# Nanobody interface with a bacterial AraC-type domain

The target was a bacterial AraC-type arabinose-binding/dimerisation domain-containing protein.

Target sequence: MPRLIEQPVIVKAAGNKPKQIEEFVGRVNSGDESISIARMVSPGGWVEPAQTPDFREMSVVLKGTLQVETREGICEVKAGQAIVLEPGEWVRYSTPDPDGAEYIAVCTPAFSPETVHRDEES

Starting nanobody: EVQLLESGGGEVQPGGSLRLSCAASGFTISSYVMSWYRQAPGKQREWVSTIYPNGKTYYAESVKGRFTISRDNAKNTLYLQMSSLRAEDTAVYYCAKGLIILLLGNGFRVEVDYWGQGTLVTVKP

Predicted starting complex, target first:
């Protein structure tokens, strides 16, 4: 029996500007632990901190351009294109288009909580 | 814009029951982590219960078996059914909207980004 995911979970992303992440599939919405699927809505001029992820991330761009900076240069992923990033690759994502970008991100494994029920910060 | 309006507090005898409500507006509660907290006089605010978008619920040890968190998505309202109330349950109870913050390295944490004004529950001696 298929399961309808009626609403996404809203997640805040890192970066220089507010960015909305809508998680449809993953630990906190569908209960899936092996994969998350999220719609990313990035504002124009958004840049995230550089990272070297220990997870695999695949993105399909629906609108605008996702820039992917690596040690070897910048790759532009335009609407209708996709990119696959393997674990261990240094990357910095950005969406320089003034109208921002919209893309689908798939991560394996799914986003994982550190603390599932507390709001404690120092 | 975003509002959390608690109601249902009051005075109750030991062993009694109350149902707290938190009417939310400006956002869809099923898209966020929703929680109840409480603060007794002279004490720090403490976590009581949480419900995740996927429906999983969690409870502080002190309230397990006595309190039930639930929600009505059509009414955009969070509930806390309290039973077998004790004097130590006397507190102001707060509804809290939790925002998931994605951390680098594929982890996340939950941060309360809005608090309600609170509703007082008094369990008589």
């Amino acid at each position: 029996m298929p399961r309808l995911i009626e609403q996404p979970v809203i997640v805040k992303a890192a970066g220089n500007k507010p960015k909305q992440i809508e998680e449809f599939v993953g630990r906190v919405n569908s209960g899936d632990e092996s994969i998350s699927i999220a719609r990313m809505v990035s504002p124009g001029g958004w840049v995230e901190p550089a990272q070297t992820p220990d997870f695999r991330e695949m993105s399909v761009v629906l609108k605008g351009t996702l820039q992917v900076e690596t040690r070897e240069g910048i790759c532009e992923v335009k609407a209708g294109q996709a990119i696959v990033l393997e674990p261990g690759e240094w990357v910095r994502y950005s969406t320089p288009d003034p109208d921002g970008a919209e893309y689908i991100a798939v991560c394996t494994p799914a986003f994982s909580p550190e603390t599932v029920h507390r709001d404690e910060e120092s | 814009e975003v509002q959390l309006l608690e109601s249902g507090g009051g005075e109750v005898q030991p062993g009694g029951s109350l149902r707290l409500s938190c009417a939310a507006s400006g956002f869809t509660i099923s898209s966020y982590v929703m929680s109840w907290y409480r603060q007794a006089p002279g004490k720090q605010r403490e976590w009581v219960s949480t419900i995740y978008p996927n429906g999983k619920t969690y409870y502080a040890e002190s309230v397990k078996g006595r309190f039930t968190i639930s929600r009505d998505n059509a009414k955009n309202t969070l509930y806390l059914q309290m039973s077998s109330l004790r004097a130590e349950d006397t507190a102001v109870y707060y509804c809290a909207k939790g925002l998931i913050i994605l951390l680098l390295g594929n982890g996340f944490r939950v941060e309360v980004d809005y608090w309600g004004q609170g509703t007082l529950v008094t369990v008589k001696p």

All structures and binding changes here came from a computational model that judged predicted interfaces, and none was measured.

## The three CDR loops

Step 1 made the binder mutations Tyr52→Met in CDR2 and Gly105→Lys in CDR3 (numbered sequentially along the chain). The starting nanobody could not be placed reliably on the target, so its residues had no assignable contacts. The variant was a poorer predicted binder. It had no reliable placement either, which left the result unexplained.

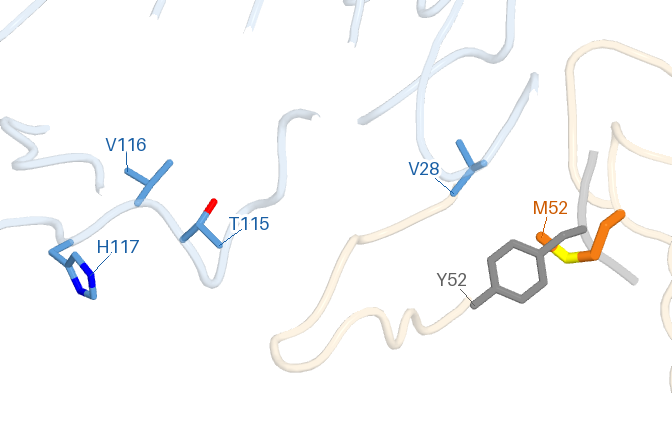
Tyr52→Met, with the old side chain in gray, the new one in orange, and target Val28, Thr115, Val116 and His117 in blue. The close-ups each come from a single predicted structure, whose polar contacts are dashed; the text goes by what most predictions agree on, which may be fewer bonds.

Step 2 returned to the start with Arg109→Val and Glu111→Asp, removing a positive charge from CDR3 and shortening an acidic side chain. It came out behind in the prediction, and its binding mode remained uncertain.

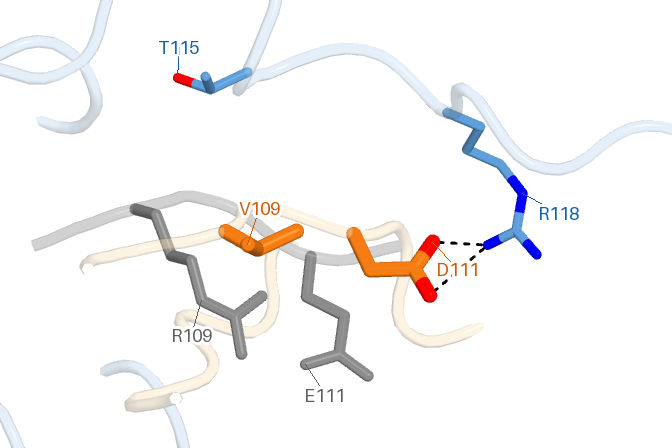
Arg109→Val and Glu111→Asp, with the old binder laid onto the new pose, and target Thr115 and Arg118.

In step 3, Ser31→Asp added a charge to CDR1 and Leu102→Phe put an aromatic ring in CDR3. The result was a poorer predicted binder, with no dependable contacts to say why.

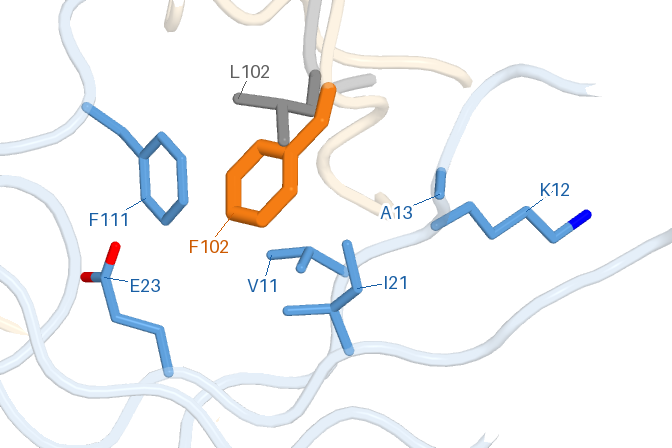
Leu102→Phe with target Val11, Lys12, Ala13, Ile21, Glu23 and Phe111.

Step 4 moved hydrophobic bulk along CDR3 through Leu104→Ser and Asn106→Trp. The prediction put this pair behind the start and again could not settle where the nanobody sat.

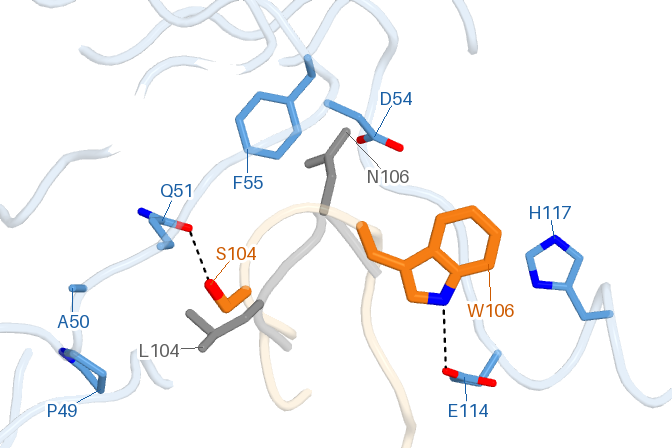
Leu104→Ser and Asn106→Trp with target residues including Pro49, Gln51, Phe55, Glu114 and His117.

Step 5 removed two small polar side chains, with Ser30→Gly in CDR1 and Asn106→Gly in CDR3. This gave a poorer predicted binder. Glycine can loosen a loop, but there was no trustworthy complex in which to check that explanation.

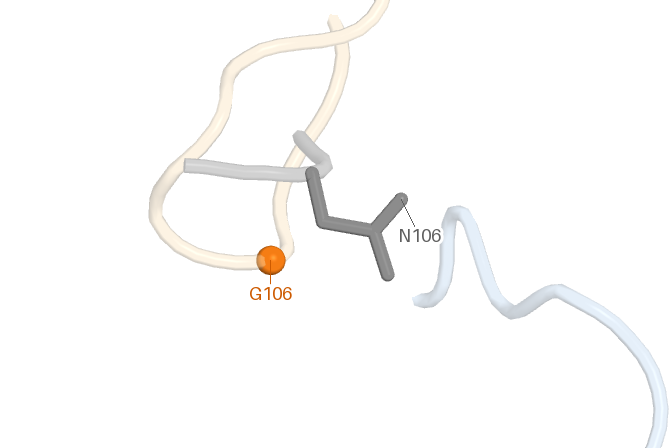
Asn106→Gly, with the old binder laid onto the new pose and no target residue close enough to draw.

Step 6 introduced Asn54→Arg and Tyr58→Pro, giving CDR2 a long cationic side chain and a backbone constraint. The design came out behind in the prediction, still without a defined interface.

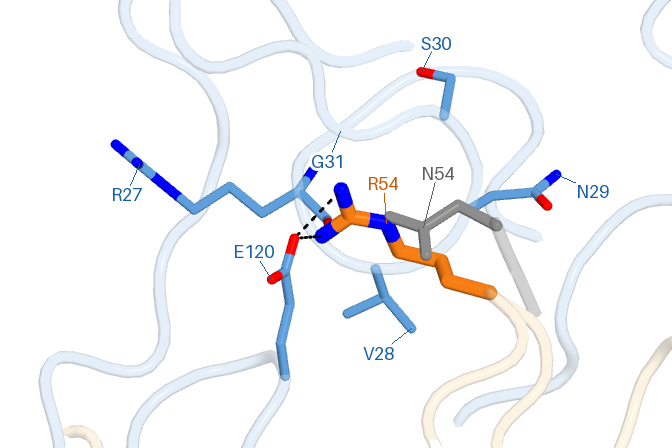
Asn54→Arg with target Arg27 through Gly31 and Glu120.

Step 7 took a hydroxyl from CDR2 with Tyr52→Phe and a whole side chain from CDR3 with Leu102→Gly. It too was a poorer predicted binder of uncertain placement, so the start remained the parent sequence.

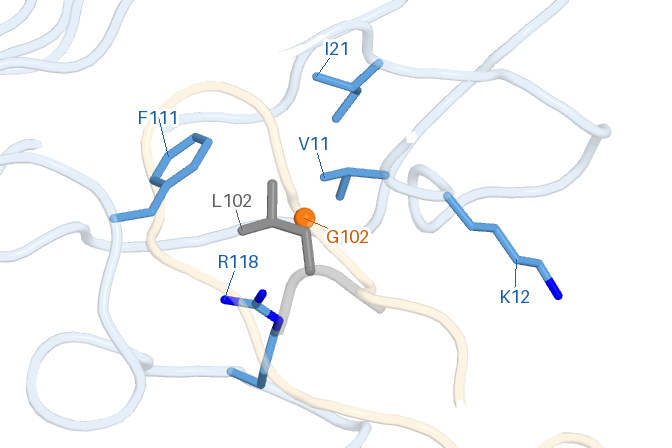
Leu102→Gly with target Val11, Lys12, Ile21, Phe111 and Arg118.

Step 8 made two conservative CDR3 mutations, Ile100→Leu and Phe108→Tyr, which moved a side-chain branch and added a hydroxyl. The pair came out ahead in the prediction and became the parent sequence. The nanobody now had a well-defined position. Its Leu100 lay against target Val11 and Val28 and formed a backbone-to-backbone hydrogen bond with target Lys12, while its Tyr108 met target Val11, Val28 and Pro113. Together they probably covered a hydrophobic patch and held CDR3 beside the target strand, though their shares could not be separated.

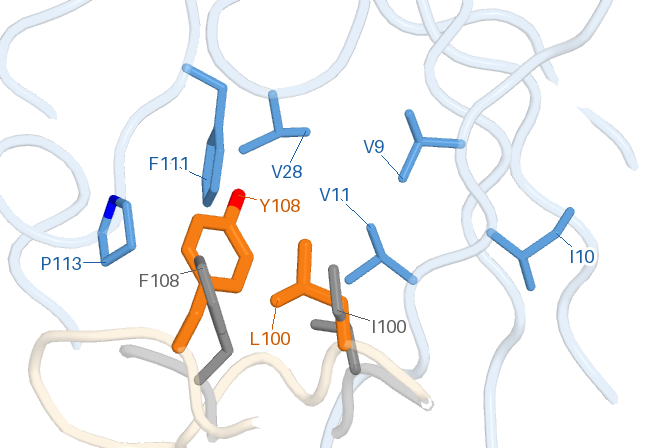
Ile100→Leu and Phe108→Tyr, with the old binder laid onto the new pose, and target Val9, Ile10, Val11, Val28, Phe111 and Pro113.

## CDR1 and the middle of CDR3

Step 9 combined Thr28→Val and Ser31→Thr in CDR1. In the parent sequence, Thr28 rested on target Gln7, and Ser31 had one hydrogen bond to the backbone of target Pro8 and another, backbone to backbone, with target Ile10. The variant was a poorer predicted binder and no longer had a reliable placement. Threonine keeps a hydroxyl, so its extra methyl may have crowded the target backbone, but the mutation at binder position 28 could also have been responsible.

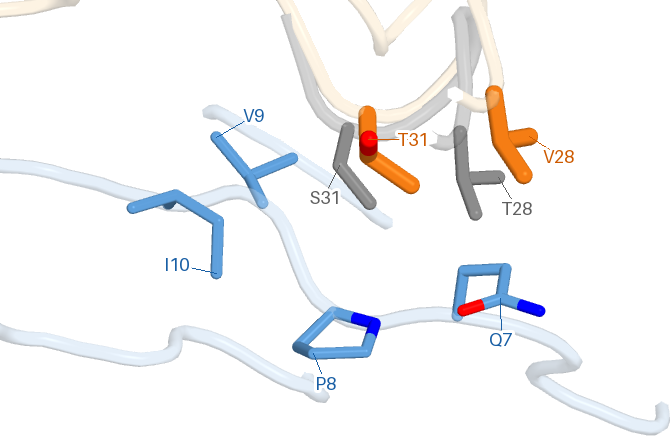
Thr28→Val and Ser31→Thr with target Gln7, Pro8, Val9 and Ile10.

Step 10 paired Ser30→Gly with Leu104→Phe. Binder Ser30 had only grazed target Gln7, while Leu104 lay against target Ala14 and Pro49. This design came out far ahead in the prediction, and both mutations were kept. Phe104 retained the leucine's partners and added target Ala13 and Glu48, whereas Gly30 just brushed target Gln7 and Asn29. The ring's broader surface was the likelier source of the gain, although glycine may have helped CDR1 adjust.

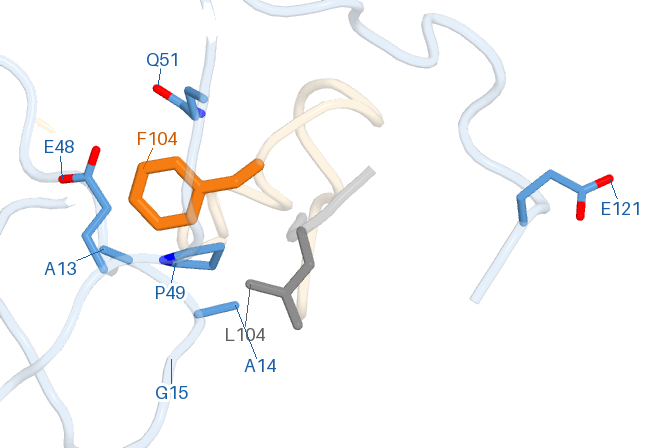
Leu104→Phe with target residues including Ala13, Ala14, Glu48, Pro49 and Glu121.

Step 11 tried Ser31→Asp and Gly107→Ser. Ser31 held its hydrogen bonds to target Pro8 and Ile10, and Gly107 lightly touched target Pro113 and Thr115. A much poorer predicted binder resulted, and the defined binding mode was lost. A carboxylate cannot donate a hydrogen bond to a backbone carbonyl as serine can, which may have mattered, as may the loss of glycine's flexibility in CDR3.

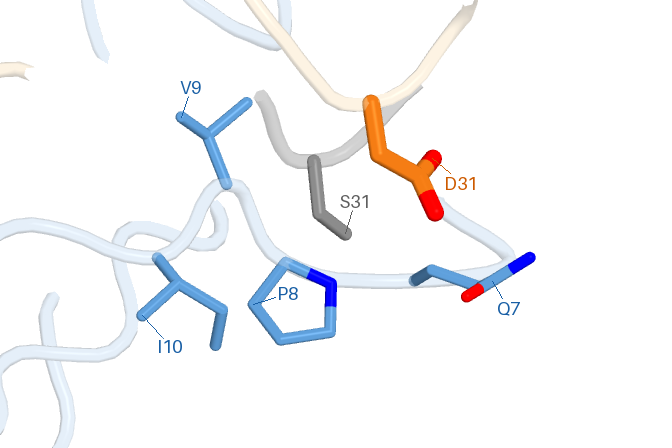
Ser31→Asp with target Gln7 through Ile10.

Step 12 made the reversion Gly30→Ser along with Asn106→Phe. Both old residues had marginal contacts, Gly30 with target Gln7 and Asn29, and Asn106 with target Thr115. The prediction placed the variant behind the parent sequence. Ser30 skimmed only Gln7, and Phe106 found no consistent partner. An exposed hydrophobic ring or a less flexible CDR1 could have been the cost, but such faint contacts explained little.

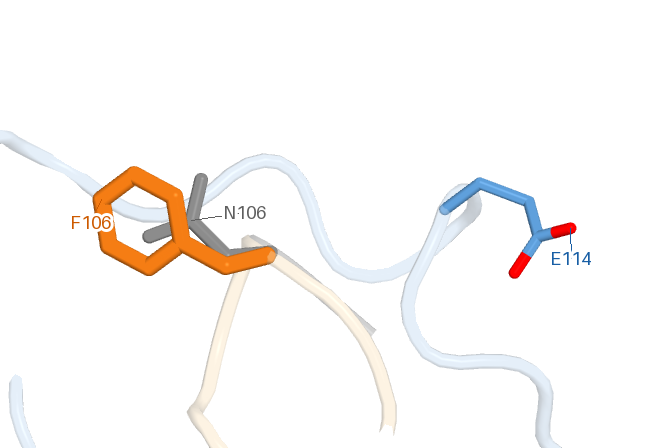
Asn106→Phe with target Glu114.

In step 13, Ser31→Ala removed the hydroxyl from the residue bonded to target Pro8 and Ile10, and Phe104→Leu removed the ring lying on target Ala13, Ala14, Glu48 and Pro49. The design came out far behind in the prediction and could not be placed with confidence. Leu104 had been compatible with a defined complex in step 8, so suspicion fell on the missing hydroxyl, with the smaller side chain at 104 probably adding to the loss.

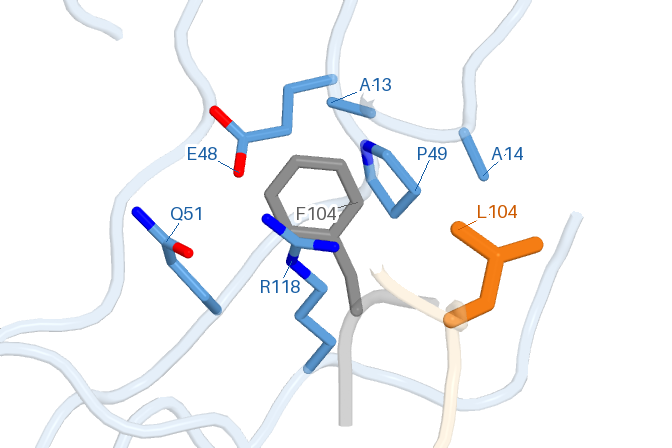
Phe104→Leu with target Ala13, Ala14, Glu48, Pro49, Gln51 and Arg118.

## CDR3 along the target strand

Step 14 applied Leu99→Val and Leu103→Gly to the parent sequence from step 10. Leu99 had no persistent contact with the target, and Leu103 scarcely reached target Ala14. The variant was a better predicted binder and became the new parent sequence. Val99 now leaned on target Lys12, and the backbone of Gly103 hydrogen-bonded to target Arg118.

Neighbouring binder residues changed partners too. Leu102 gained target Arg118, Asn106 gained target Glu114, and Phe104 exchanged target Ala13 and Glu48 for Glu121. Trimming two little-used leucines seemed to let the loop settle against the target's C-terminal segment.

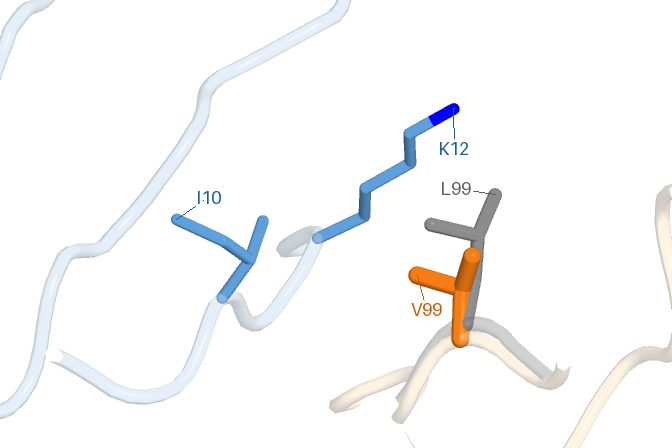
Leu99→Val with target Ile10 and Lys12.

Step 15 restored two starting residues through Leu100→Ile and Gly103→Leu. Leu100 had spanned target Val11 and Val28 while bonding to the Lys12 backbone, and Gly103 had bonded to target Arg118. In the prediction, the pair came out far behind. Ile100 kept Val11 and the backbone bond but lost Val28, and Leu103 made no lasting contact. Binder Leu102, Asn106 and Tyr108 also parted from target Arg118, Glu114 and Val11, respectively. Isoleucine's branch next to the backbone may have fitted the valine patch less well, while bulk at 103 probably undid the loop's rearrangement.

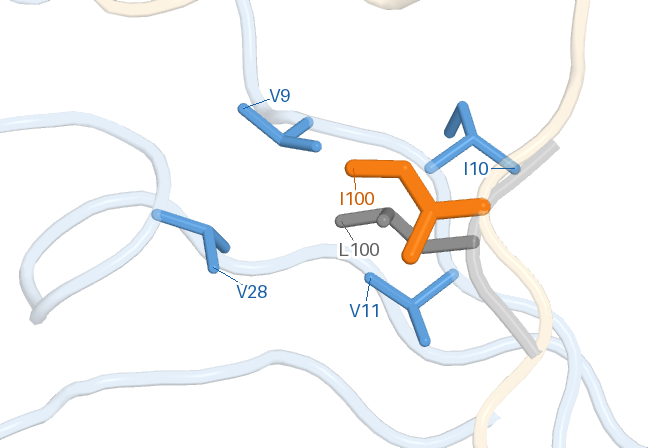
Leu100→Ile with target Val9, Ile10, Val11 and Val28.

## CDR1 and the aromatic residues of CDR2 and CDR3

Step 16 brought together Ser31→Phe and Tyr108→Phe. Ser31 was still bonded to target Pro8 and Ile10, and Tyr108 covered target Val11, Val28 and Pro113. This was a much poorer predicted binder, with no dependable placement. Like threonine, aspartate and alanine before it, phenylalanine at 31 may have failed to supply a small hydrogen-bond donor. Ser31 was never mutated alone, however, and the lost hydroxyl at 108 could also have counted.

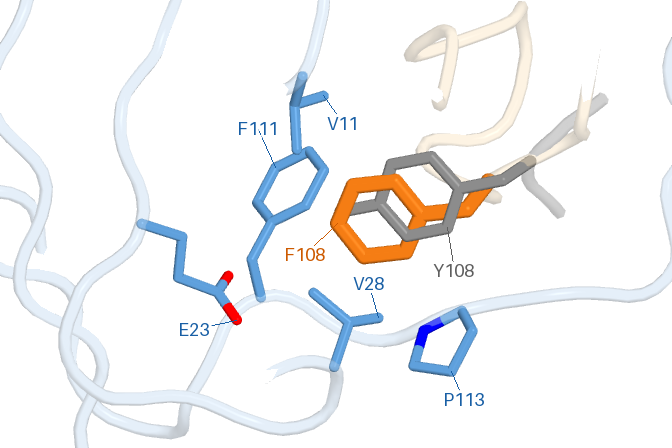
Tyr108→Phe with target Val11, Glu23, Val28, Phe111 and Pro113.

Step 17 made Thr28→Leu in CDR1 and Tyr52→Trp in CDR2. Binder Thr28 sat against target Gln7, while Tyr52 had no stable contact. The design came out ahead of the parent sequence in the prediction, and both mutations were retained. Leu28 stayed on Gln7, and Trp52 reached target Val28. The larger indole plausibly extended the cover over the valine patch, though leucine may have contributed. Methionine and phenylalanine at 52 had been tried only in the starting background and with other mutations, so they offered no clean comparison.

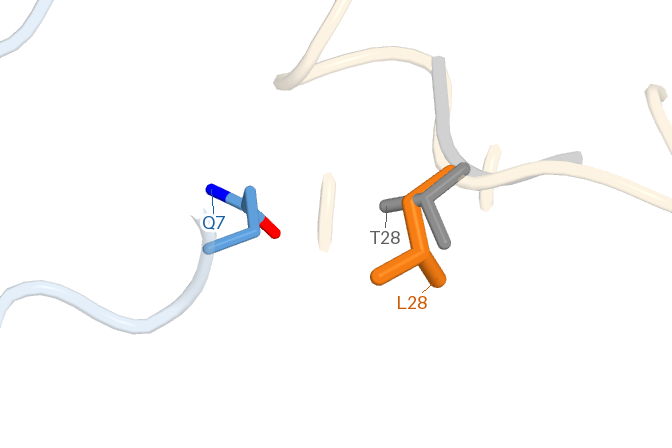
Thr28→Leu with target Gln7.

## The whole interface

The best design was that of step 17, a far better predicted binder than the start, with a confidently modelled interface. It carried Thr28→Leu, Ser30→Gly, Tyr52→Trp, Leu99→Val, Ile100→Leu, Leu103→Gly, Leu104→Phe and Phe108→Tyr.

Final sequence: EVQLLESGGGEVQPGGSLRLSCAASGFLIGSYVMSWYRQAPGKQREWVSTIWPNGKTYYAESVKGRFTISRDNAKNTLYLQMSSLRAEDTAVYYCAKGVLILGFGNGYRVEVDYWGQGTLVTVKP

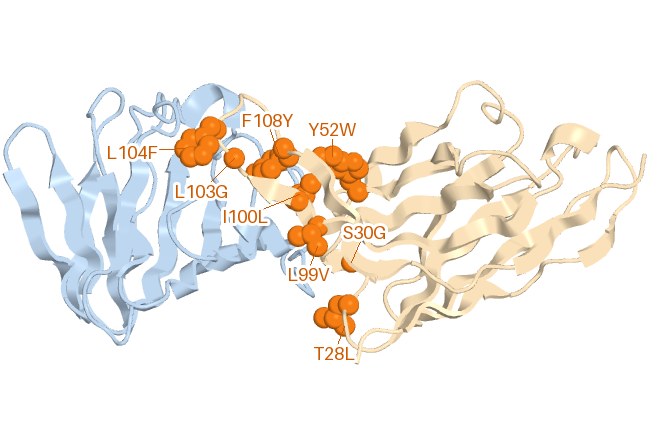
The final complex, with the target in pale blue, the binder in pale orange and the side chains that differ from the start as orange spheres.

The predictions favored a binder that followed the target backbone from Pro8 to Ala14, with hydrogen bonds from binder Ser31, Leu100 and Leu102. Binder Asn54 added bonds to the backbone of target Arg27 and Val28. Around these bonds, the favored side chains were hydrophobic or aromatic: leucine at 100 and tyrosine at 108 over target Val11 and Val28, tryptophan at 52 on target Val28, and leucine at 102 against target Phe111, Pro113 and Arg118.

Elsewhere in CDR3, the predictions favored a compact valine at 99 beside target Lys12, glycine at 103 with its backbone bonded to target Arg118, and phenylalanine at 104 against target Pro49 and Asp119 to Glu121. They disfavored designs that replaced Ser31, restored Ile100 and Leu103, shrank Phe104, or exchanged Asn106 for glycine or an aromatic residue. Because every step changed two residues, each of these single-position preferences remained an inference.